Interviewer: The target is a cupin type-2 domain-containing protein from Methylobacterium, possibly a single domain of it: MSGVIDVPGFRGTVIGTVGTMTIVRGTLHGELAAHVAETDELVVVLSGAIVVQVDGSCKNLQPGDCSVIPKGTEHRVSAADPSLVVIVAR

The starting binder is an antibody Fv, numbered sequentially along each chain: VH: EVQLVQSGAEVKKPGESLKISCKGSGYSFTKSSIGWVRQMPGKGLEWMGIIYPKQSEIRYSPSFQGQVTISADKSISTAYLQWSSLKASDTAMYYCARLRLIAGSDLIDIWGQGTMVTVSS VL: DIQMTQSPSTLSASVGDRVTITCRASQSVYGFLAWYQQRPGKAPKLLIYKADILESGVPSRFSGSGSGTEFTLTISSLQPDDFATYYCQHFLGENGFYTFGQGTKVEIK

In silico complex, binder last:
Amino acid sequence: MSGVIDVPGFRGTVIGTVGTMTIVRGTLHGELAAHVAETDELVVVLSGAIVVQVDGSCKNLQPGDCSVIPKGTEHRVSAADPSLVVIVAR
Amino acid sequence: EVQLVQSGAEVKKPGESLKISCKGSGYSFTKSSIGWVRQMPGKGLEWMGIIYPKQSEIRYSPSFQGQVTISADKSISTAYLQWSSLKASDTAMYYCARLRLIAGSDLIDIWGQGTMVTVSS
Amino acid sequence: DIQMTQSPSTLSASVGDRVTITCRASQSVYGFLAWYQQRPGKAPKLLIYKADILESGVPSRFSGSGSGTEFTLTISSLQPDDFATYYCQHFLGENGFYTFGQGTKVEIK
């Protein structure tokens, strides 16, 4: 299957692009490894609940919530239960 | 400085076992994954598979499933590539590589220096 | 699985030449494509990722373009250190199966 992202804690599909940004829809079912955002990133919750950890603080996101993660920010996203998200990043 | 240092060159006979190593330093070993790449003499790069040390998850390319074993020891920041019974066709350079996440997927950003494995009668 | 095909397989060029190498994917990889340089006897090195982003420390004469199934690597003015083999690799797909192109060798003319 083409367009699949398949890493521990996350499985998703590229559903489109806007300019140079890639739009990925998928299920967060664990922790996506901490990393530094190489471009501004957007995470949107469609169902379930996720935690976004930035600079030692945590944000809990519910369906309809989003988090903007600025370029250069180390962050980690996780979900205790499978949660559907959209990730927009370059 | 991020480095991957691989074990030294090996000369083996068909049927022997072998385990080569790749030690990471200068970064948090469990926050990244390690991939293995084969290069047969005079040939191109071939993706073999990847290990995620934190989750202890291993993914093999279809050509290498059942042919090699990828493993890691988190306590010493080391990944391994292993054969139970070498064949002459296993003669190649083997690279380990660190992968970082880019847009949710795995990108090789750092390569080890390579381990030459020669299997001959 | 996604197959990557590079062209040409071998290219002869002179210092100062503009060099263009092509990589084609059998299925869309969107922008999930990287380029590597391997000098003779050395490990590969990352040049460009996400199709067109230059890795830190890589000279600006290197550039990448493309999306979907067709990608190019361009060296605007070939330098002596650029005689090497270049590989594309996609990094999108199930089970972490990320395949390389067969390589393009850039040789001195």

Where do they meet?

Designer: Along the target's N-terminal stretch, S2 to P8, and on nearby strands and loops bearing V14, T22, E38 and R90. I label binder residues VH or VL; unlabelled ones are the target's. Structures and outcomes alike are computed rather than measured, with binding judged from modelled interfaces. Each step is compared with the template, the best design so far.

Interviewer: We begin with VH Q55E/E57D, in CDR-H2, where both original residues rest against P8. What happens?

Designer: The ranking is essentially unchanged. Both replacements still touch P8, so this contact seems tolerant of small polar changes. The template stays.

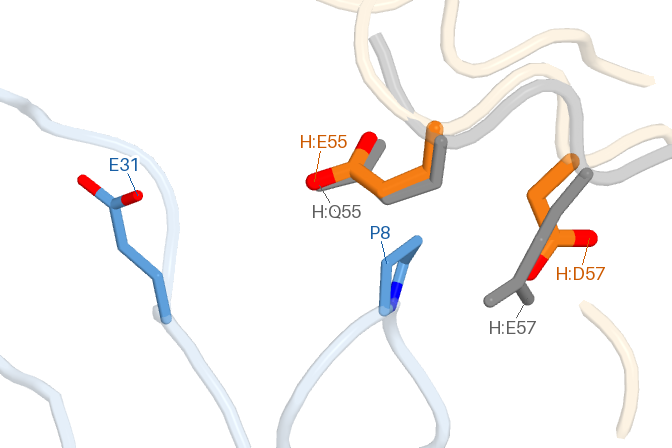
VH Q55E/E57D near P8 and E31, with old side chains gray, new ones orange and target residues blue. Throughout, dashed lines are the polar contacts of just the one model drawn; some don't hold up in repeat predictions, and the text doesn't count them.

Interviewer: What about VH Y52I with VL I53E/L92H? VH Y52 lies against P8, VL I53 against R90, and VL L92 against G3, V4, I5 and V14.

Designer: Predicted affinity falls sharply, and the model cannot place the binder reliably. Polar histidine may suit that greasy patch poorly, but any of the substitutions could be responsible.

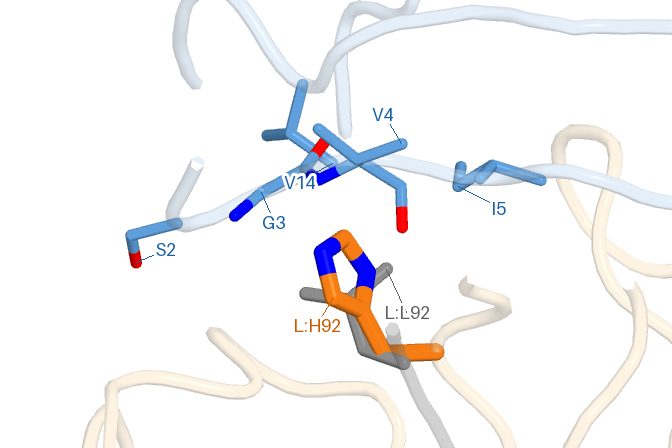
VL L92H beside S2, G3, V4, I5 and V14.

Interviewer: Next is VH S105N with VL D52R. The serine grazes I5 and V7; the aspartate forms a salt bridge with R90.

Designer: This ranks far lower, with no dependable binding mode. Putting a positive charge where R90 had a negative partner is the likelier cause, though it isn't tested alone.

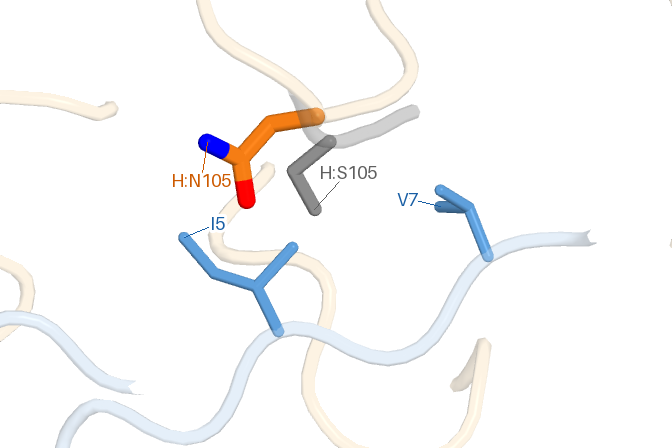
VH S105N near I5 and V7.

Interviewer: And VL F32D/E94Y? The phenylalanine contacts I5 and T22, while the glutamate lies on V4 and pairs with R11.

Designer: The calculation strongly disfavors it. VL D32 finds no stable partner, and VL Y94 touches V4 and D6 without the salt bridge. Losing both nonpolar packing and a charge pair probably explains the drop.

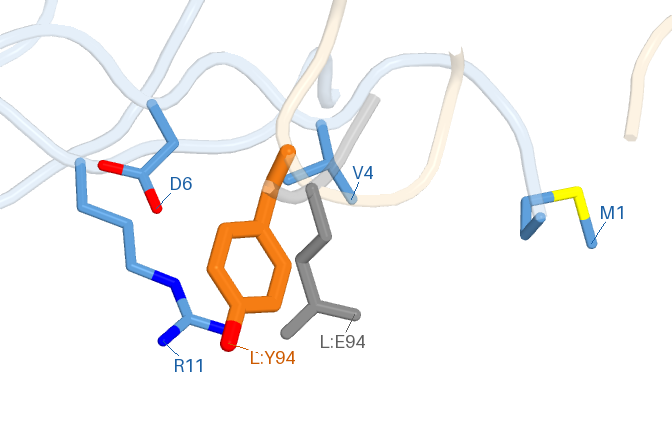
VL E94Y with M1, V4, D6 and R11.

Interviewer: Now VH R59K/G104R with VL Y49L. VH R59 holds D6 by a salt bridge and a backbone hydrogen bond, VH G104 only brushes I5 and V7, and VL Y49, in the framework, hydrogen-bonds to E38.

Designer: Predicted affinity holds about level, so nothing is kept. VH K59 preserves the D6 interactions. VH R104 reaches I5, F10, L32 and I87 and pairs with E41, revealing room for a side chain. Losses may offset that: VL L49 touches E38 without a hydrogen bond, and VH K31 loses its bridge to E74.

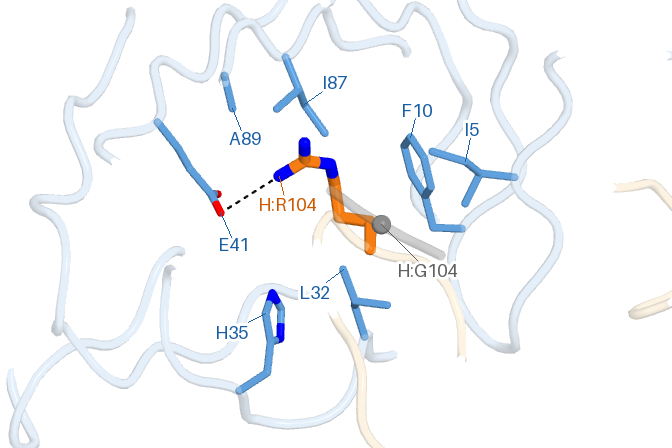
VH G104R among I5, F10, L32, H35, E41, I87 and A89.

Interviewer: How does VH R100F with VL Y30S/Y98R fare? VH R100 pairs with E38, VL Y30 covers G3 and V14, and VL Y98 just reaches V7.

Designer: By the model, it is less likely to bind. VH F100 only skims E38, VL S30 keeps V14 but loses G3, and VL R98 has no lasting contact. The missing charge pair and reduced packing may both matter.

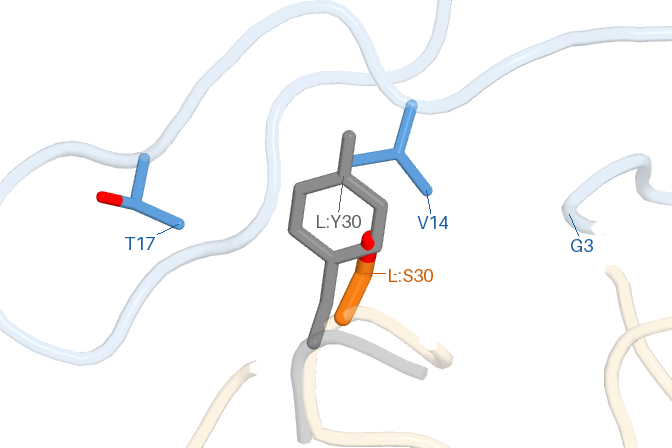
VL Y30S near G3, V14 and T17.

Interviewer: Then comes VH E57S with VL D52Y/G93P. These positions touch P8, pair with R90 and bond backbone to backbone with V4, respectively.

Designer: It ranks much lower, and no trustworthy pose emerges. Proline has no amide hydrogen and restricts the backbone, which could disrupt the V4 bond. R90 also loses its acidic partner, so the cause is unresolved.

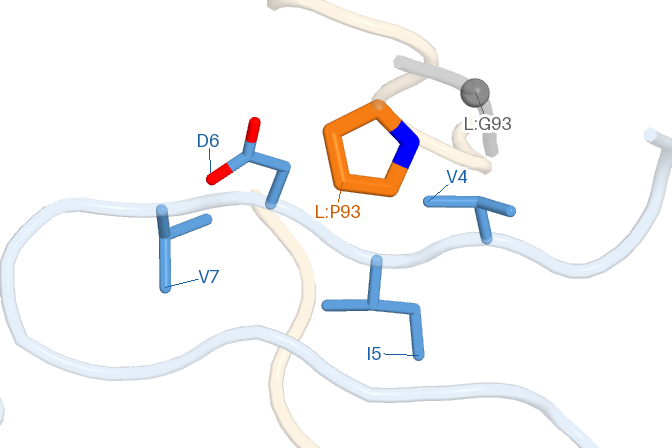
VL G93P alongside V4, I5, D6 and V7.

Interviewer: What of VH G104L with VL Y30F? The glycine is barely in contact with I5 and V7, and the tyrosine sits on G3 and V14.

Designer: Predicted affinity rises, and this becomes the template. VH L104 fits among I5, F10, V24, L32 and I87, while VL F30 keeps the tyrosine's contacts. Filling a hydrophobic pocket without adding charge is the plausible gain, although the substitutions aren't separated.

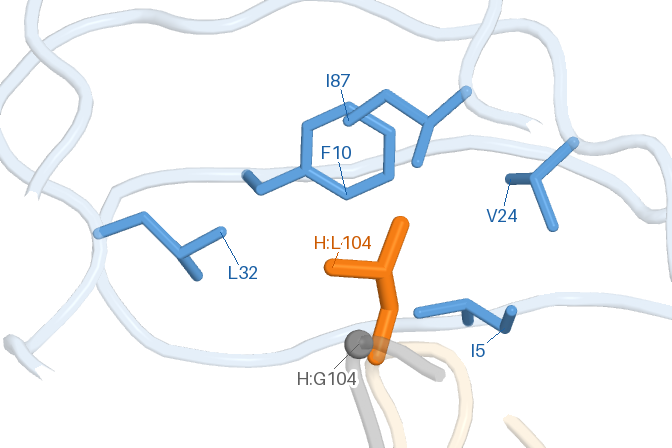
VH G104L among I5, F10, V24, L32 and I87.

Interviewer: On that template, consider VH Y52F/R59L with VL G93S. The original residues engage P8, D6 and the V4 backbone, in that order.

Designer: The design is far less likely to bind, according to the model. VH F52 still meets P8, but VH L59 lets go of D6, and VL S93 bonds to the backbone of D6 instead of V4. That suggests the binder has slipped along the strand.

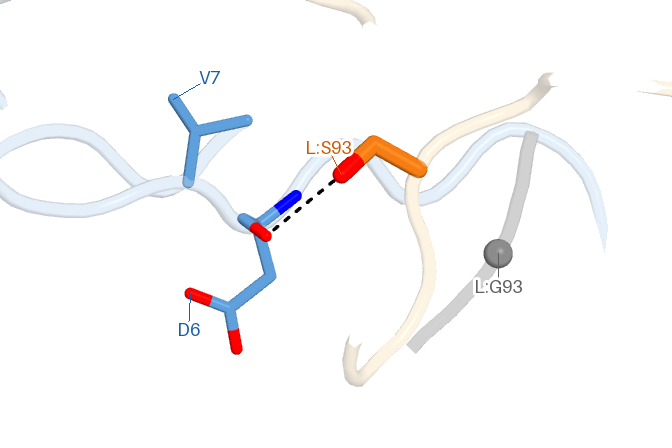
VL G93S near D6 and V7, with the old binder superimposed on the new pose.

Interviewer: Next, VH L104M with VL D52S/G93R, changing the leucine in the pocket, the partner of R90 and the glycine bonded to V4.

Designer: Here predicted affinity drops steeply. VH M104 stays in the pocket, missing V24. VL S52 leaves R90, VL R93 hardly touches V4, and VL N95 loses its backbone bond to D6. The VL changes look the more damaging.

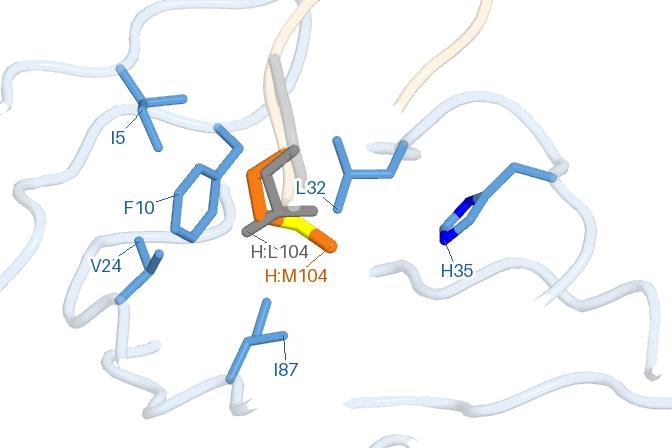
VH L104M among I5, F10, V24, L32, H35 and I87.

Interviewer: And VH R59F with VL K50D? The arginine grips D6; the lysine hydrogen-bonds to T22 and lies against R90.

Designer: It is disfavored by the calculation. VH F59 makes no stable contact. VL D50 gives up T22 and forms a hydrogen bond to R90 involving backbone, but no salt bridge. That apparently cannot replace the lost polar contacts.

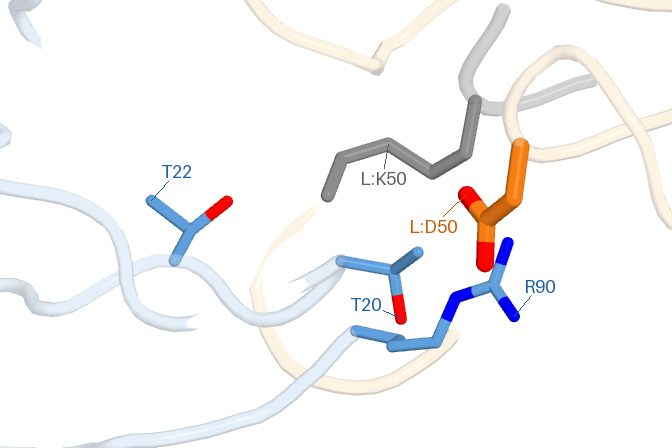
VL K50D near T20, T22 and R90.

Interviewer: What about VH R59K/R100W/L101D? The arginines pair with D6 and E38, and the leucine now rests on L32.

Designer: That ranks lower. This time VH K59 keeps only the hydrogen bond to the D6 backbone. VH W100 brushes V36, and VH D101 grazes A33 and H35. Lost salt bridges and weaker nonpolar packing probably combine.

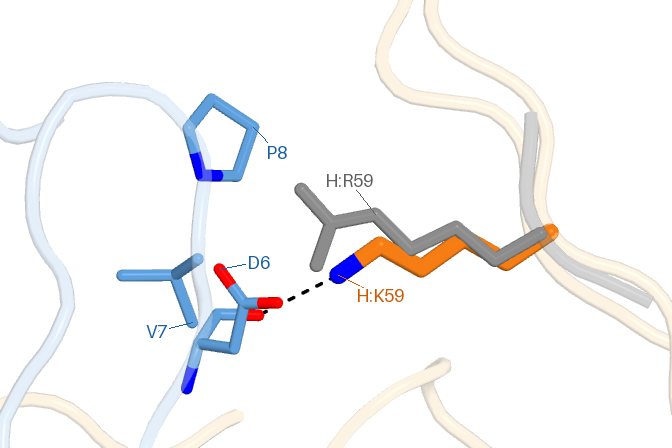
VH R59K beside D6, V7 and P8.

Interviewer: Now VH L104F/S105D, in CDR-H3. The leucine occupies the pocket around F10, and the serine only skims V7.

Designer: The calculation shows no clear preference, so the template stands. VH F104 reaches T22 and A89 but leaves L32, while VH D105 has no steady partner. The pocket seems to accept a ring, though VL K50 loses its bond to T22.

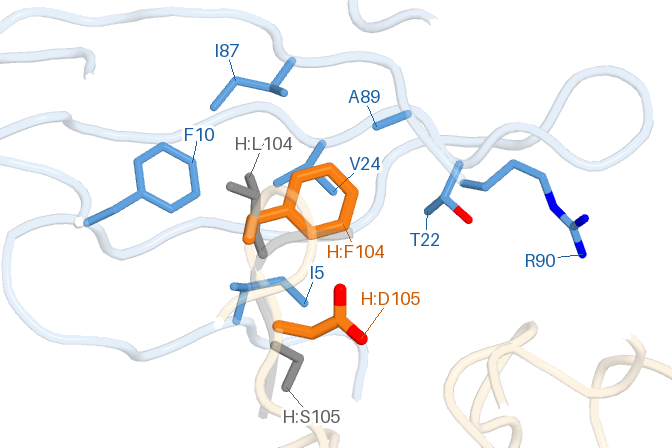
VH L104F/S105D with I5, F10, T22, V24, I87, A89 and R90.

Interviewer: How about VL F32M/E94Y? In this template the phenylalanine touches V14 and T22, and the glutamate still contacts V4 and R11.

Designer: Predicted affinity falls. VL M32 settles on nothing, and VL Y94 retains only V4. A flexible chain may substitute poorly for the ring, but the lost R11 bridge could equally be responsible.

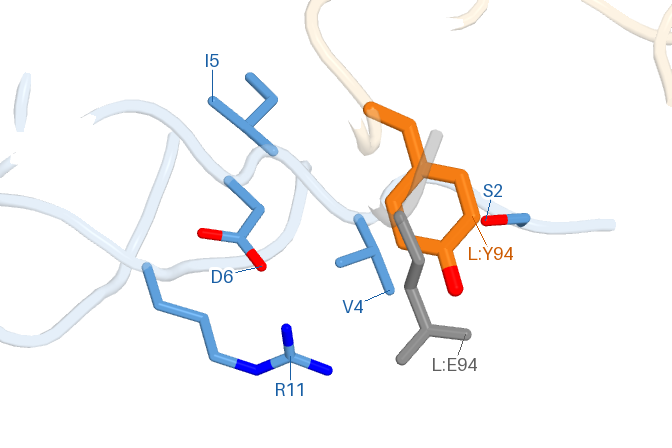
VL E94Y with S2, V4, I5, D6 and R11.

Interviewer: Then VH I102V with VL F32Y/L92I. VH I102 lies against E38, VL F32 against V14 and T22, and VL L92 against G3 and I5.

Designer: The calculation favors this one, making it the new template. VH V102 and VL I92 keep the same partners, while VL Y32 contacts I5 and T22. A subtly better fit is possible, but the contacts don't explain the gain or single out a substitution.

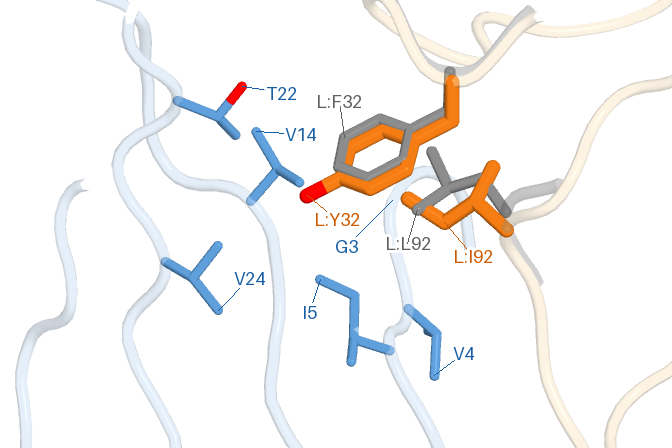
VL F32Y/L92I with G3, V4, I5, V14, T22 and V24.

Interviewer: And VH R100K with VL G93Y/E94Y? The arginine pairs with E38, the glycine bonds to the V4 backbone, and the glutamate pairs with R11.

Designer: The model makes it less likely to bind. VL Y93 keeps the V4 bond and adds S2 and G3. However, VH K100 loses E38, VL Y94 loses R11, and VL N95 releases D6. Those losses seem to outweigh the extra packing.

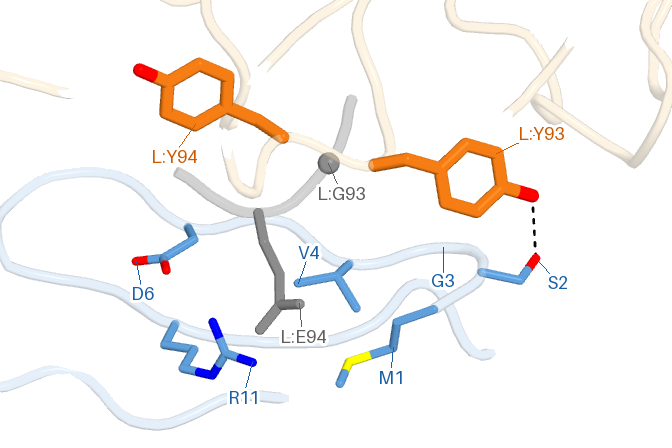
VL G93Y/E94Y with M1, S2, G3, V4, D6 and R11.

Interviewer: Which design comes out best overall?

Designer: The one carrying VH I102V/G104L and VL Y30F/F32Y/L92I. It ranks higher than the start and has a confidently predicted interface: VH: EVQLVQSGAEVKKPGESLKISCKGSGYSFTKSSIGWVRQMPGKGLEWMGIIYPKQSEIRYSPSFQGQVTISADKSISTAYLQWSSLKASDTAMYYCARLRLVALSDLIDIWGQGTMVTVSS VL: DIQMTQSPSTLSASVGDRVTITCRASQSVFGYLAWYQQRPGKAPKLLIYKADILESGVPSRFSGSGSGTEFTLTISSLQPDDFATYYCQHFIGENGFYTFGQGTKVEIK

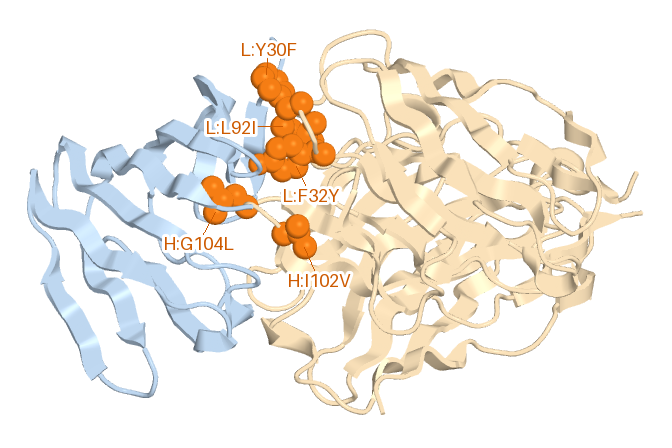
The final complex, with the target pale blue, the binder pale orange and side chains that differ from the start as orange spheres.

Interviewer: So what does this target want from a binder?

Designer: The predictions favor a hydrophobic side chain at VH 104, facing F10, V24 and I87; leucine appears in the best design, and phenylalanine seems tolerated. They favor aromatic rings at VL 30 and 32 and a branched aliphatic residue at VL 92, covering G3, I5, V14 and T22. CDR-L3 should keep its backbone bonds to V4 and D6, with glycine the safest choice at VL 93.

Around that core, the model prefers matched charges: VH R59 with D6, VH R100 with E38, VL D52 with R90 and VL E94 with R11. Lysine can stand in at VH 59, though inconsistently. Avoid trading these pairs for bulk, reversing their charges or putting polar residues into the nonpolar packing. Since substitutions always come in groups, each preference remains an inference.